# Tuning a minibinder against a transcriptional antiterminator

The starting design is a 73-residue minibinder that lays its second helix and a later loop against a transcriptional antiterminator from Chitinibacteraceae. All structures and outcomes here come from model predictions, not from experiments.

Target, possibly a single domain of the protein: MTDYSPISCELHDYLEIACMHRYPLLVERREAPDCLGVALDVFGRHGGEYLRLSTRDGVLDVRLDNLVAITPTEEQARFGRVEYRI

Starting design: NIYKYIYGFLFILYILKNGIDVDPRYLRFALRRLARILKHEGSPEALRLVKEVAKALYYYFGDYDEYYYDYYQ

Computed backbone of the complex, before any changes:
């Protein structure tokens, strides 16, 4: 867990935009099931960076290096599916 | 060019300080984006400016984020 590398500014911008507009996102994660949640915040804590989502099961924080892709589910969103890792 | 970032920061501060009617979410995003860009630039001047931007984020939005203080300073 010791070596978190930040994502690019461009990829970070998509998360900020999603949070600003409160987009519902389909979030694809490595080694975990996809989840649906409204983007609430992106922040740094404990040496990593996290995307905070409001899901039907409560608040979920996803570390950014575990993101595979995000896709806003809102039709008029400013962006489509964005890949973070393959 | 550090001067365009300083002027951008001062412009945002002017808006905040004078209560100009701009959606505060856009102002918060602008400051957060500026801080991230400056940390990527990494020069001594840029890193000093990151600290000022982070103080403004805290003062105006209560936005304390370890990324700007602990992770990339």

Along helix 2, the binder's R25, Y26 and F29 gather around target M20. Binder R28, R32, R33 and R36 form salt bridges with target D41, E16, D13 and E49 respectively, and binder H40 rests on target C9. The binder's loop, from Y64 to Y67, meets the target at F43 through H46 and at E49.

Each design is compared with the parent sequence, meaning the best one so far.

## 1. Y72F

What happens when Y72F removes a hydroxyl near the binder's C-terminus?

Result: Predicted affinity is essentially unchanged, and the parent sequence stays. Neither ring holds a steady contact with the target, though the pose shifts. Among other changes, binder R36 replaces R32 as the salt-bridge partner of target E16 and lets go of target E49, while binder Y67 picks up target Y4. The gains and losses may cancel.

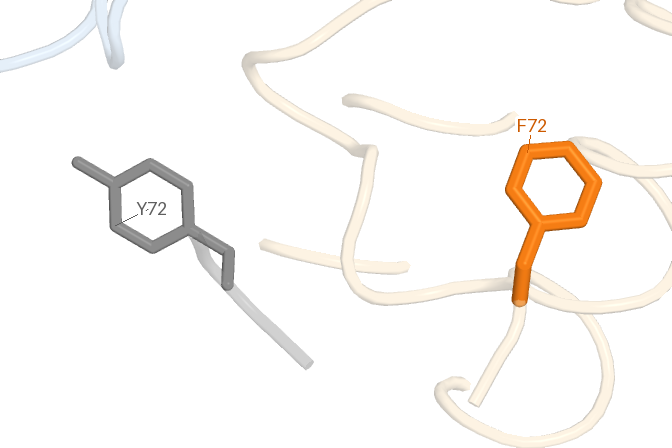
Y72F, with the old binder overlaid on the new pose, the old side chain in gray and the new in orange; target residues, blue in other close-ups, are too distant to appear. Each close-up shows one of several predicted models, with close polar atoms joined by dashes; a bond that most other predictions lack is treated as absent in the text.

## 2. R33Y

How does the design fare with R33Y, which puts an aromatic ring on helix 2?

Result: It underperforms in silico. Binder R33 lies against target D13 and supplies this parent's only salt bridge to it. With tyrosine, the binder cannot be placed reliably, perhaps because that acid is left without a positive partner.

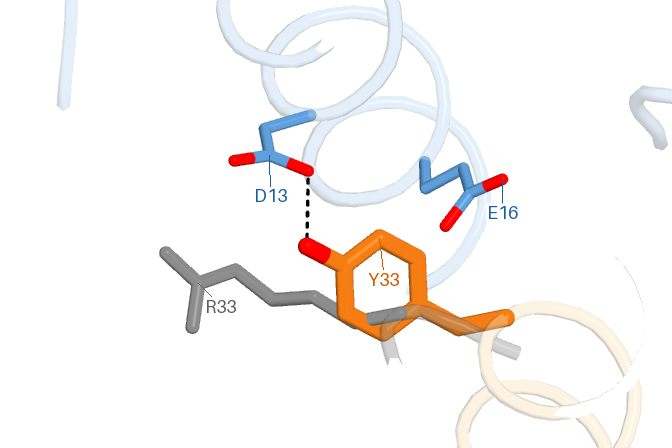
R33Y beside target D13 and E16.

## 3. G8A

Does adding a methyl group to helix 1 with G8A make a difference?

Result: The prediction comes out about level, so the mutation is not kept. Alanine generally suits a helix better than glycine, but neither residue engages the target consistently here.

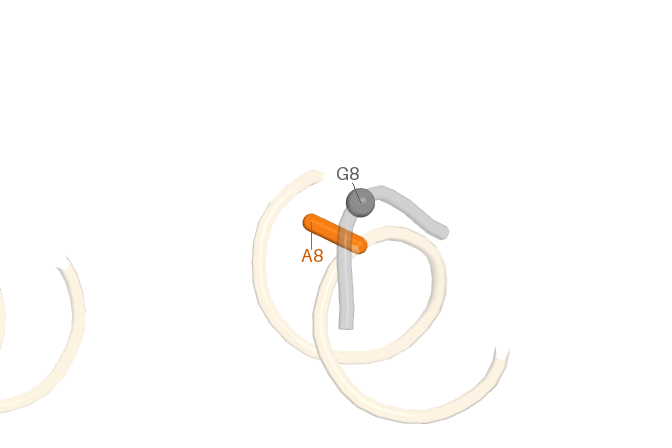
G8A, with no target residue near enough to show.

## 4. Y67E

What does Y67E, an acid in place of a ring in the binder's loop, do?

Result: Predicted affinity decreases. Binder Y67 rests against target E49, and the mutant has no dependable pose. Glutamate probably gives up useful packing surface while bringing two negative charges together.

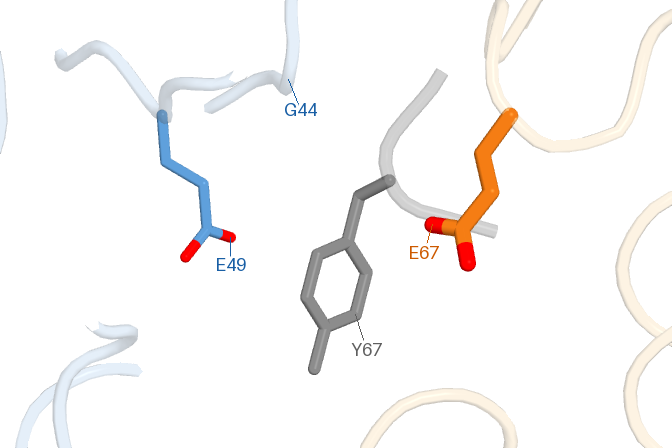
Y67E overlaid on the parent's pose, with target G44 and E49.

## 5. R28E

How does a charge reversal early in helix 2, R28E, play out?

Result: This design comes out behind in the prediction. The parent's R28 pairs with target D41, whereas the mutant's placement is uncertain. A likely reason is that an attraction has become a repulsion.

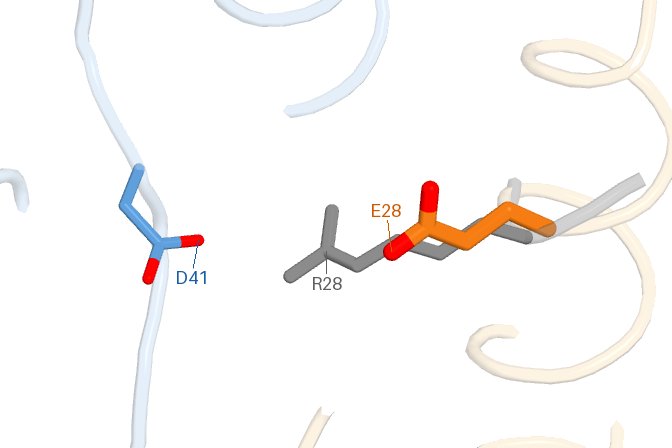
R28E next to target D41.

## 6. R36E

What about R36E, about two turns farther along the helix?

Result: The mutant underperforms its parent in silico. Binder R36 lies across target C9 and H12, hydrogen-bonds to H12 and forms a salt bridge with target E49. Glutamate yields no trustworthy pose, plausibly because it is too short and oppositely charged for that role.

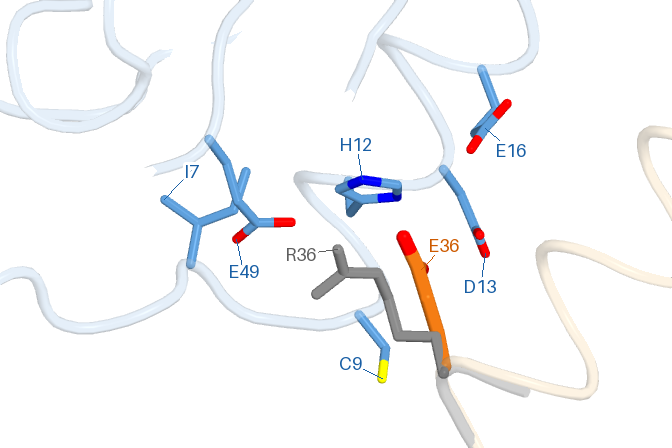
R36E superimposed on the parent's pose, among target residues including C9, H12, E16 and E49.

## 7. E66K

Where does E66K, a negative-to-positive swap in the loop, leave the design?

Result: It falls behind in the prediction. Binder E66 pairs backbone to backbone with target G44, leans on target R45 and hydrogen-bonds to the backbone of target H46. No clear binding mode emerges with lysine. It could in principle keep the backbone pairing, so the cost may come from a positive side chain beside R45.

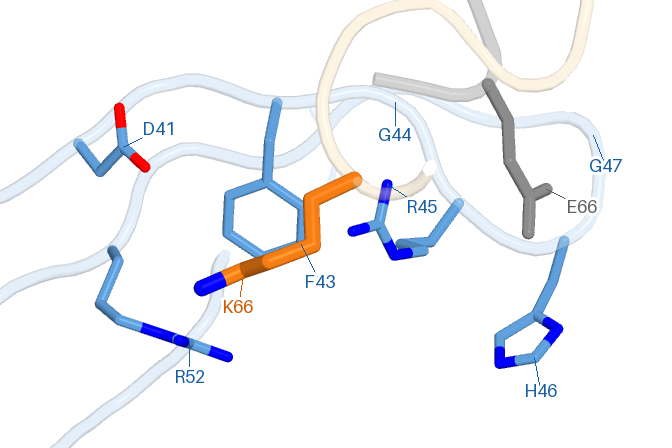
E66K laid over the parent's pose, with target G44, R45, H46 and their neighbors.

## 8. R36M

What if R36M gives helix 2 a long but uncharged side chain?

Result: Predicted affinity drops, and the binder's position becomes uncertain. Methionine might cover target C9 and H12, but it cannot reproduce arginine's polar bonds to target H12 and E49. Together with R36E, this suggests that the site needs arginine's charged, hydrogen-bonding tip.

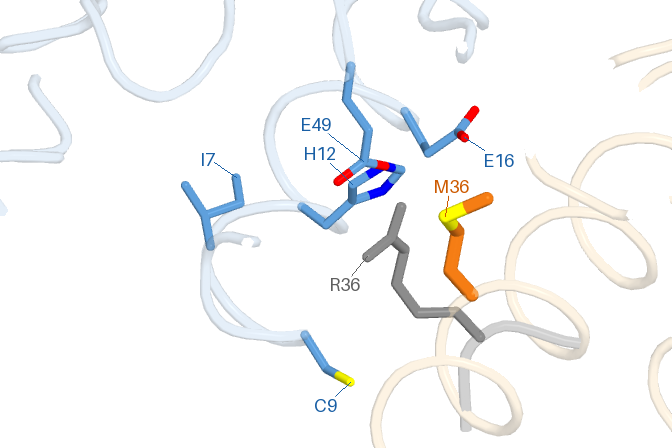
R36M with target I7, C9, H12, E16 and E49.

## 9. Y72R

How does the binder respond to Y72R, a new positive charge in its tail?

Result: In silico, it underperforms. The parent's Y72 has no lasting contact with the target, yet the arginine version lacks a reliable pose. The contacts do not explain this outcome.

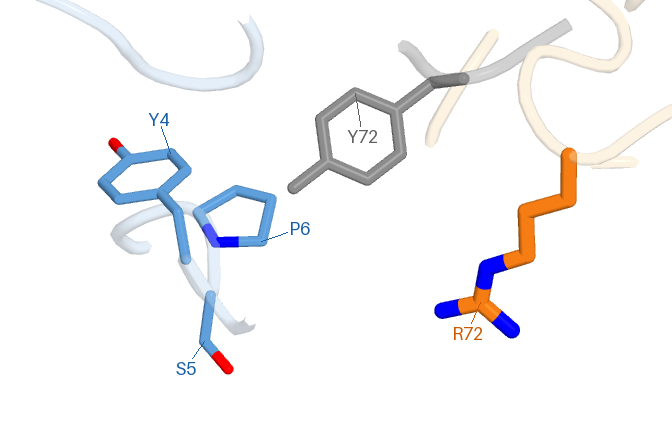
Y72R placed on the parent's pose, near target Y4, S5 and P6.

## 10. I37R

What follows when I37R replaces a branched hydrophobic residue on helix 2 with a long, charged one?

Result: Predicted affinity increases, and this design becomes the parent sequence. Binder I37 makes no stable contact, but R37 reaches target C9 and forms a salt bridge with target D13. Binder F29 also gains contact with target I17. Arginine's length and charge appear to recruit an unused position, giving D13 a positive partner besides binder R33.

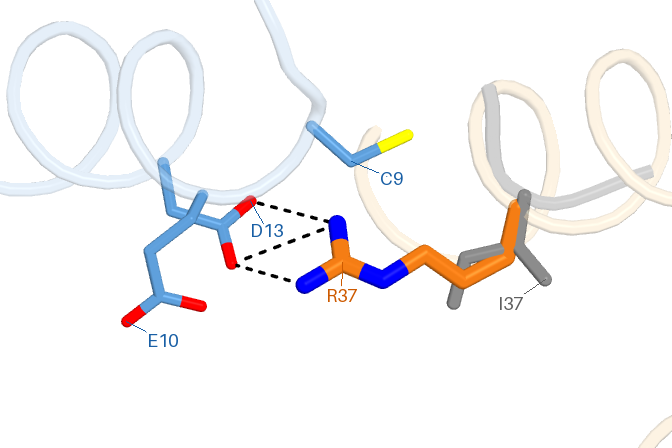
I37R alongside target C9, E10 and D13.

## 11. R32K

Does R32K, which exchanges one basic residue for another on helix 2, matter?

Result: The design comes out behind the new parent in the prediction. Lysine keeps the hydrogen bond to the backbone of target V42 but loses both the packing and the salt bridge with target E16. Binder F29 trades target I17 for C19 and D41, and binder R25 meets target R22. Arginine's broad guanidinium group seems able to span V42 and E16 where lysine's amine cannot.

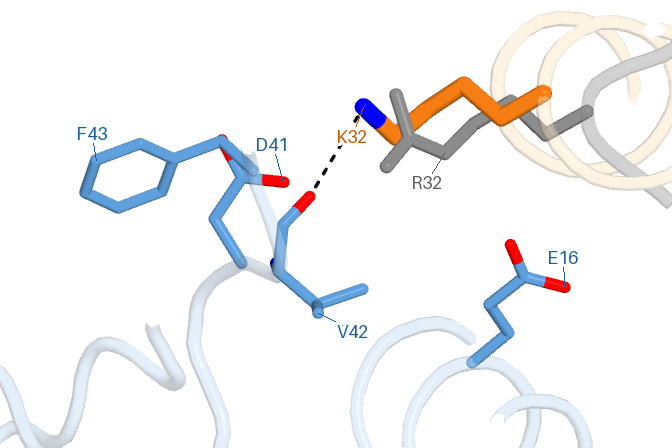
R32K amid target E16, D41, V42 and F43.

## 12. R37W

How does a bulky aromatic on helix 2, R37W, compare?

Result: It underperforms in silico, so R37 stays. Tryptophan still touches target C9, but the salt bridge to target D13 is gone. Since both isoleucine and tryptophan trail arginine, charge probably matters more here than hydrophobic bulk.

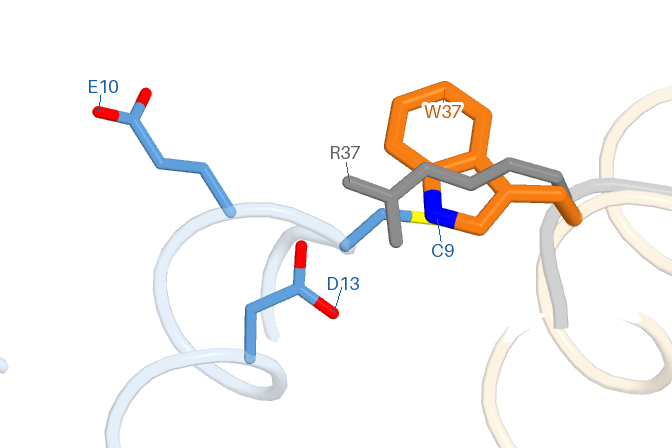
R37W near target C9, E10 and D13.

## 13. R33E

With R37 in place, what is the effect of R33E?

Result: Predicted affinity decreases sharply. The parent's R33 pairs with target D13, and the glutamate version cannot be positioned with any certainty. An acid here would likely repel D13, and it might also compete for the binder's own R37, one turn away.

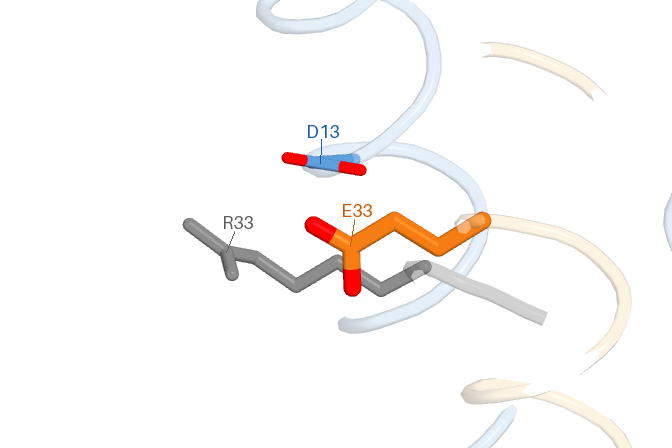
R33E and target D13.

## 14. R33Y

And what does R33Y do in the parent that carries R37?

Result: It outperforms that parent by a wide margin in silico and is carried forward. Tyrosine gives up the salt bridge but still lies against target D13.

The same mutation lowers predicted affinity in design 2, and the only difference between the two parents is I37R. A reasonable inference is that R37 now satisfies the charge of D13, freeing position 33 to offer a ring and easing the crowding of positive charges on the helix. The contacts alone do not account for the size of the gain.

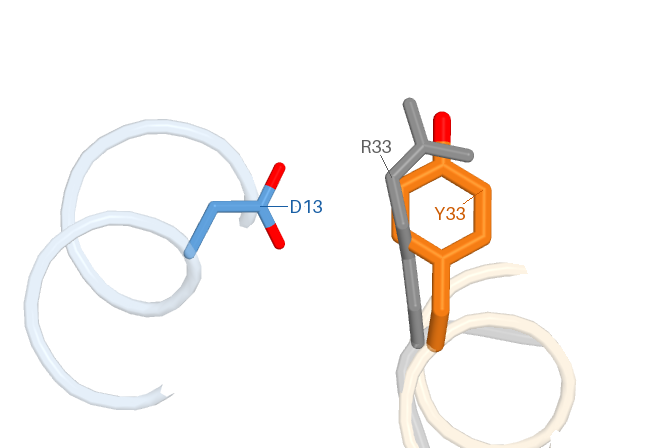
R33Y shown with target D13.

## 15. Y72F

How does Y72F behave in a parent with both Y33 and R37?

Result: It comes out ahead in the prediction and joins the parent sequence. Where Y72 has no persistent contact, F72 settles onto target G44, G47 and G48. Glycines leave their backbone exposed, which can suit a flat ring, and phenylalanine has no hydroxyl to strip of water. This contact is absent in design 1, where the mutation is neutral, so it seems to depend on the changes in helix 2.

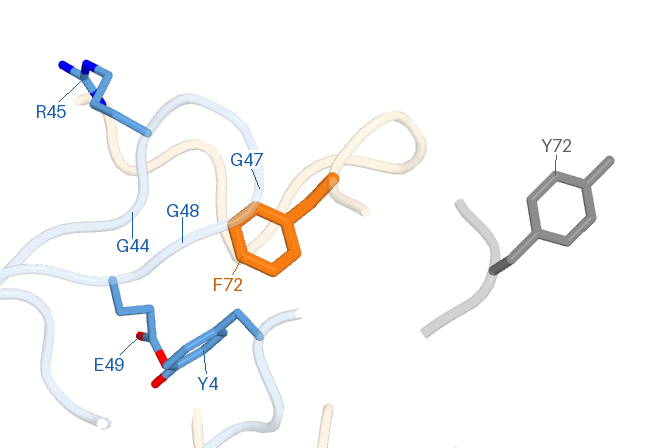
Y72F with the old binder overlaid on the new pose, showing target G44, G47, G48 and nearby residues.

## 16. R32K

What does R32K do alongside Y33, R37 and F72?

Result: The design falls far behind in the prediction, and R32 is retained. Lysine again holds the backbone of target V42 and loses target E16, this time forming a salt bridge with target D41. Binder R25 comes close to the like-charged target R22, and binder F29 moves from target I17 to C19. Binder R37 and Y67 lose their hold on target C9 and P6 respectively. The new salt bridge apparently cannot make up for losing E16 and for these wider changes.

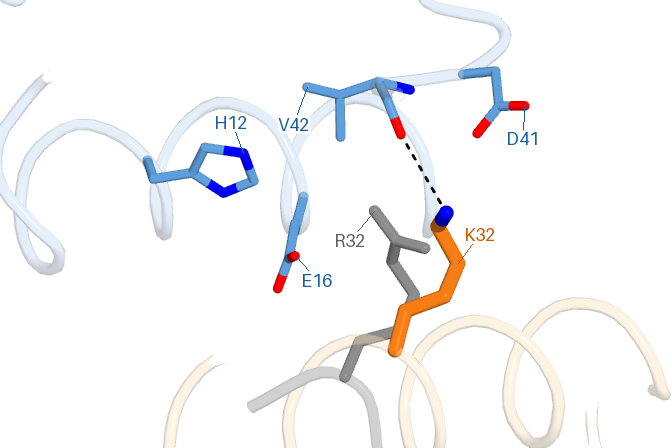
R32K surrounded by target H12, E16, D41 and V42.

## What this target wants from a binder

The best design overall is design 15, which carries R33Y, I37R and Y72F. It far outperforms the starting design in silico, and its interface is predicted with confidence.

Final sequence: NIYKYIYGFLFILYILKNGIDVDPRYLRFALRYLARRLKHEGSPEALRLVKEVAKALYYYFGDYDEYYYDYFQ

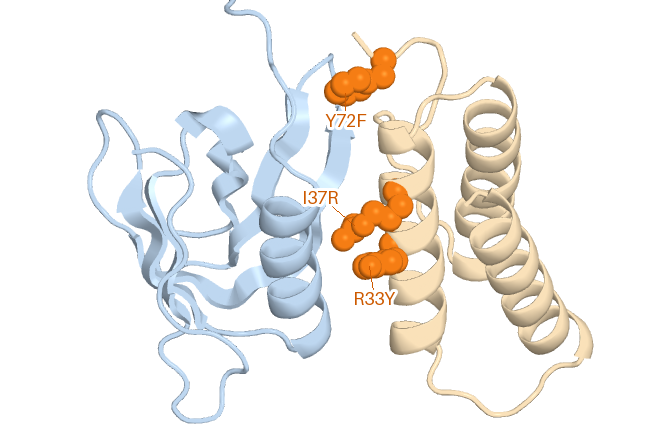
The whole final complex, with the target in pale blue, the binder in pale orange and the side chains that differ from the start as orange spheres.

The predictions favor a helix that presents arginines to the target's acids: binder R28 to D41, R32 to E16, R36 to E49 and R37 to D13. At position 32, positive charge alone appears insufficient, since lysine trails arginine in both parents tested. At position 33, tyrosine is preferred, but only with R37 present.

Around these charges, the modelled interface uses rings for packing. Binder Y26 and F29 cover target M20 and binder H40 touches target C9, although no mutation tests these positions. In the loop, the predictions favor glutamate at 66 beside target R45, tyrosine at 67 against target P6 and E49, and, once helix 2 carries Y33 and R37, phenylalanine at 72 on the target's glycines.

They disfavor acids at binder positions 28, 33, 36 and 67, hydrophobic replacements for R36 or R37, lysine at 32 or 66, arginine at 72, and leaving target D13 without a positive partner.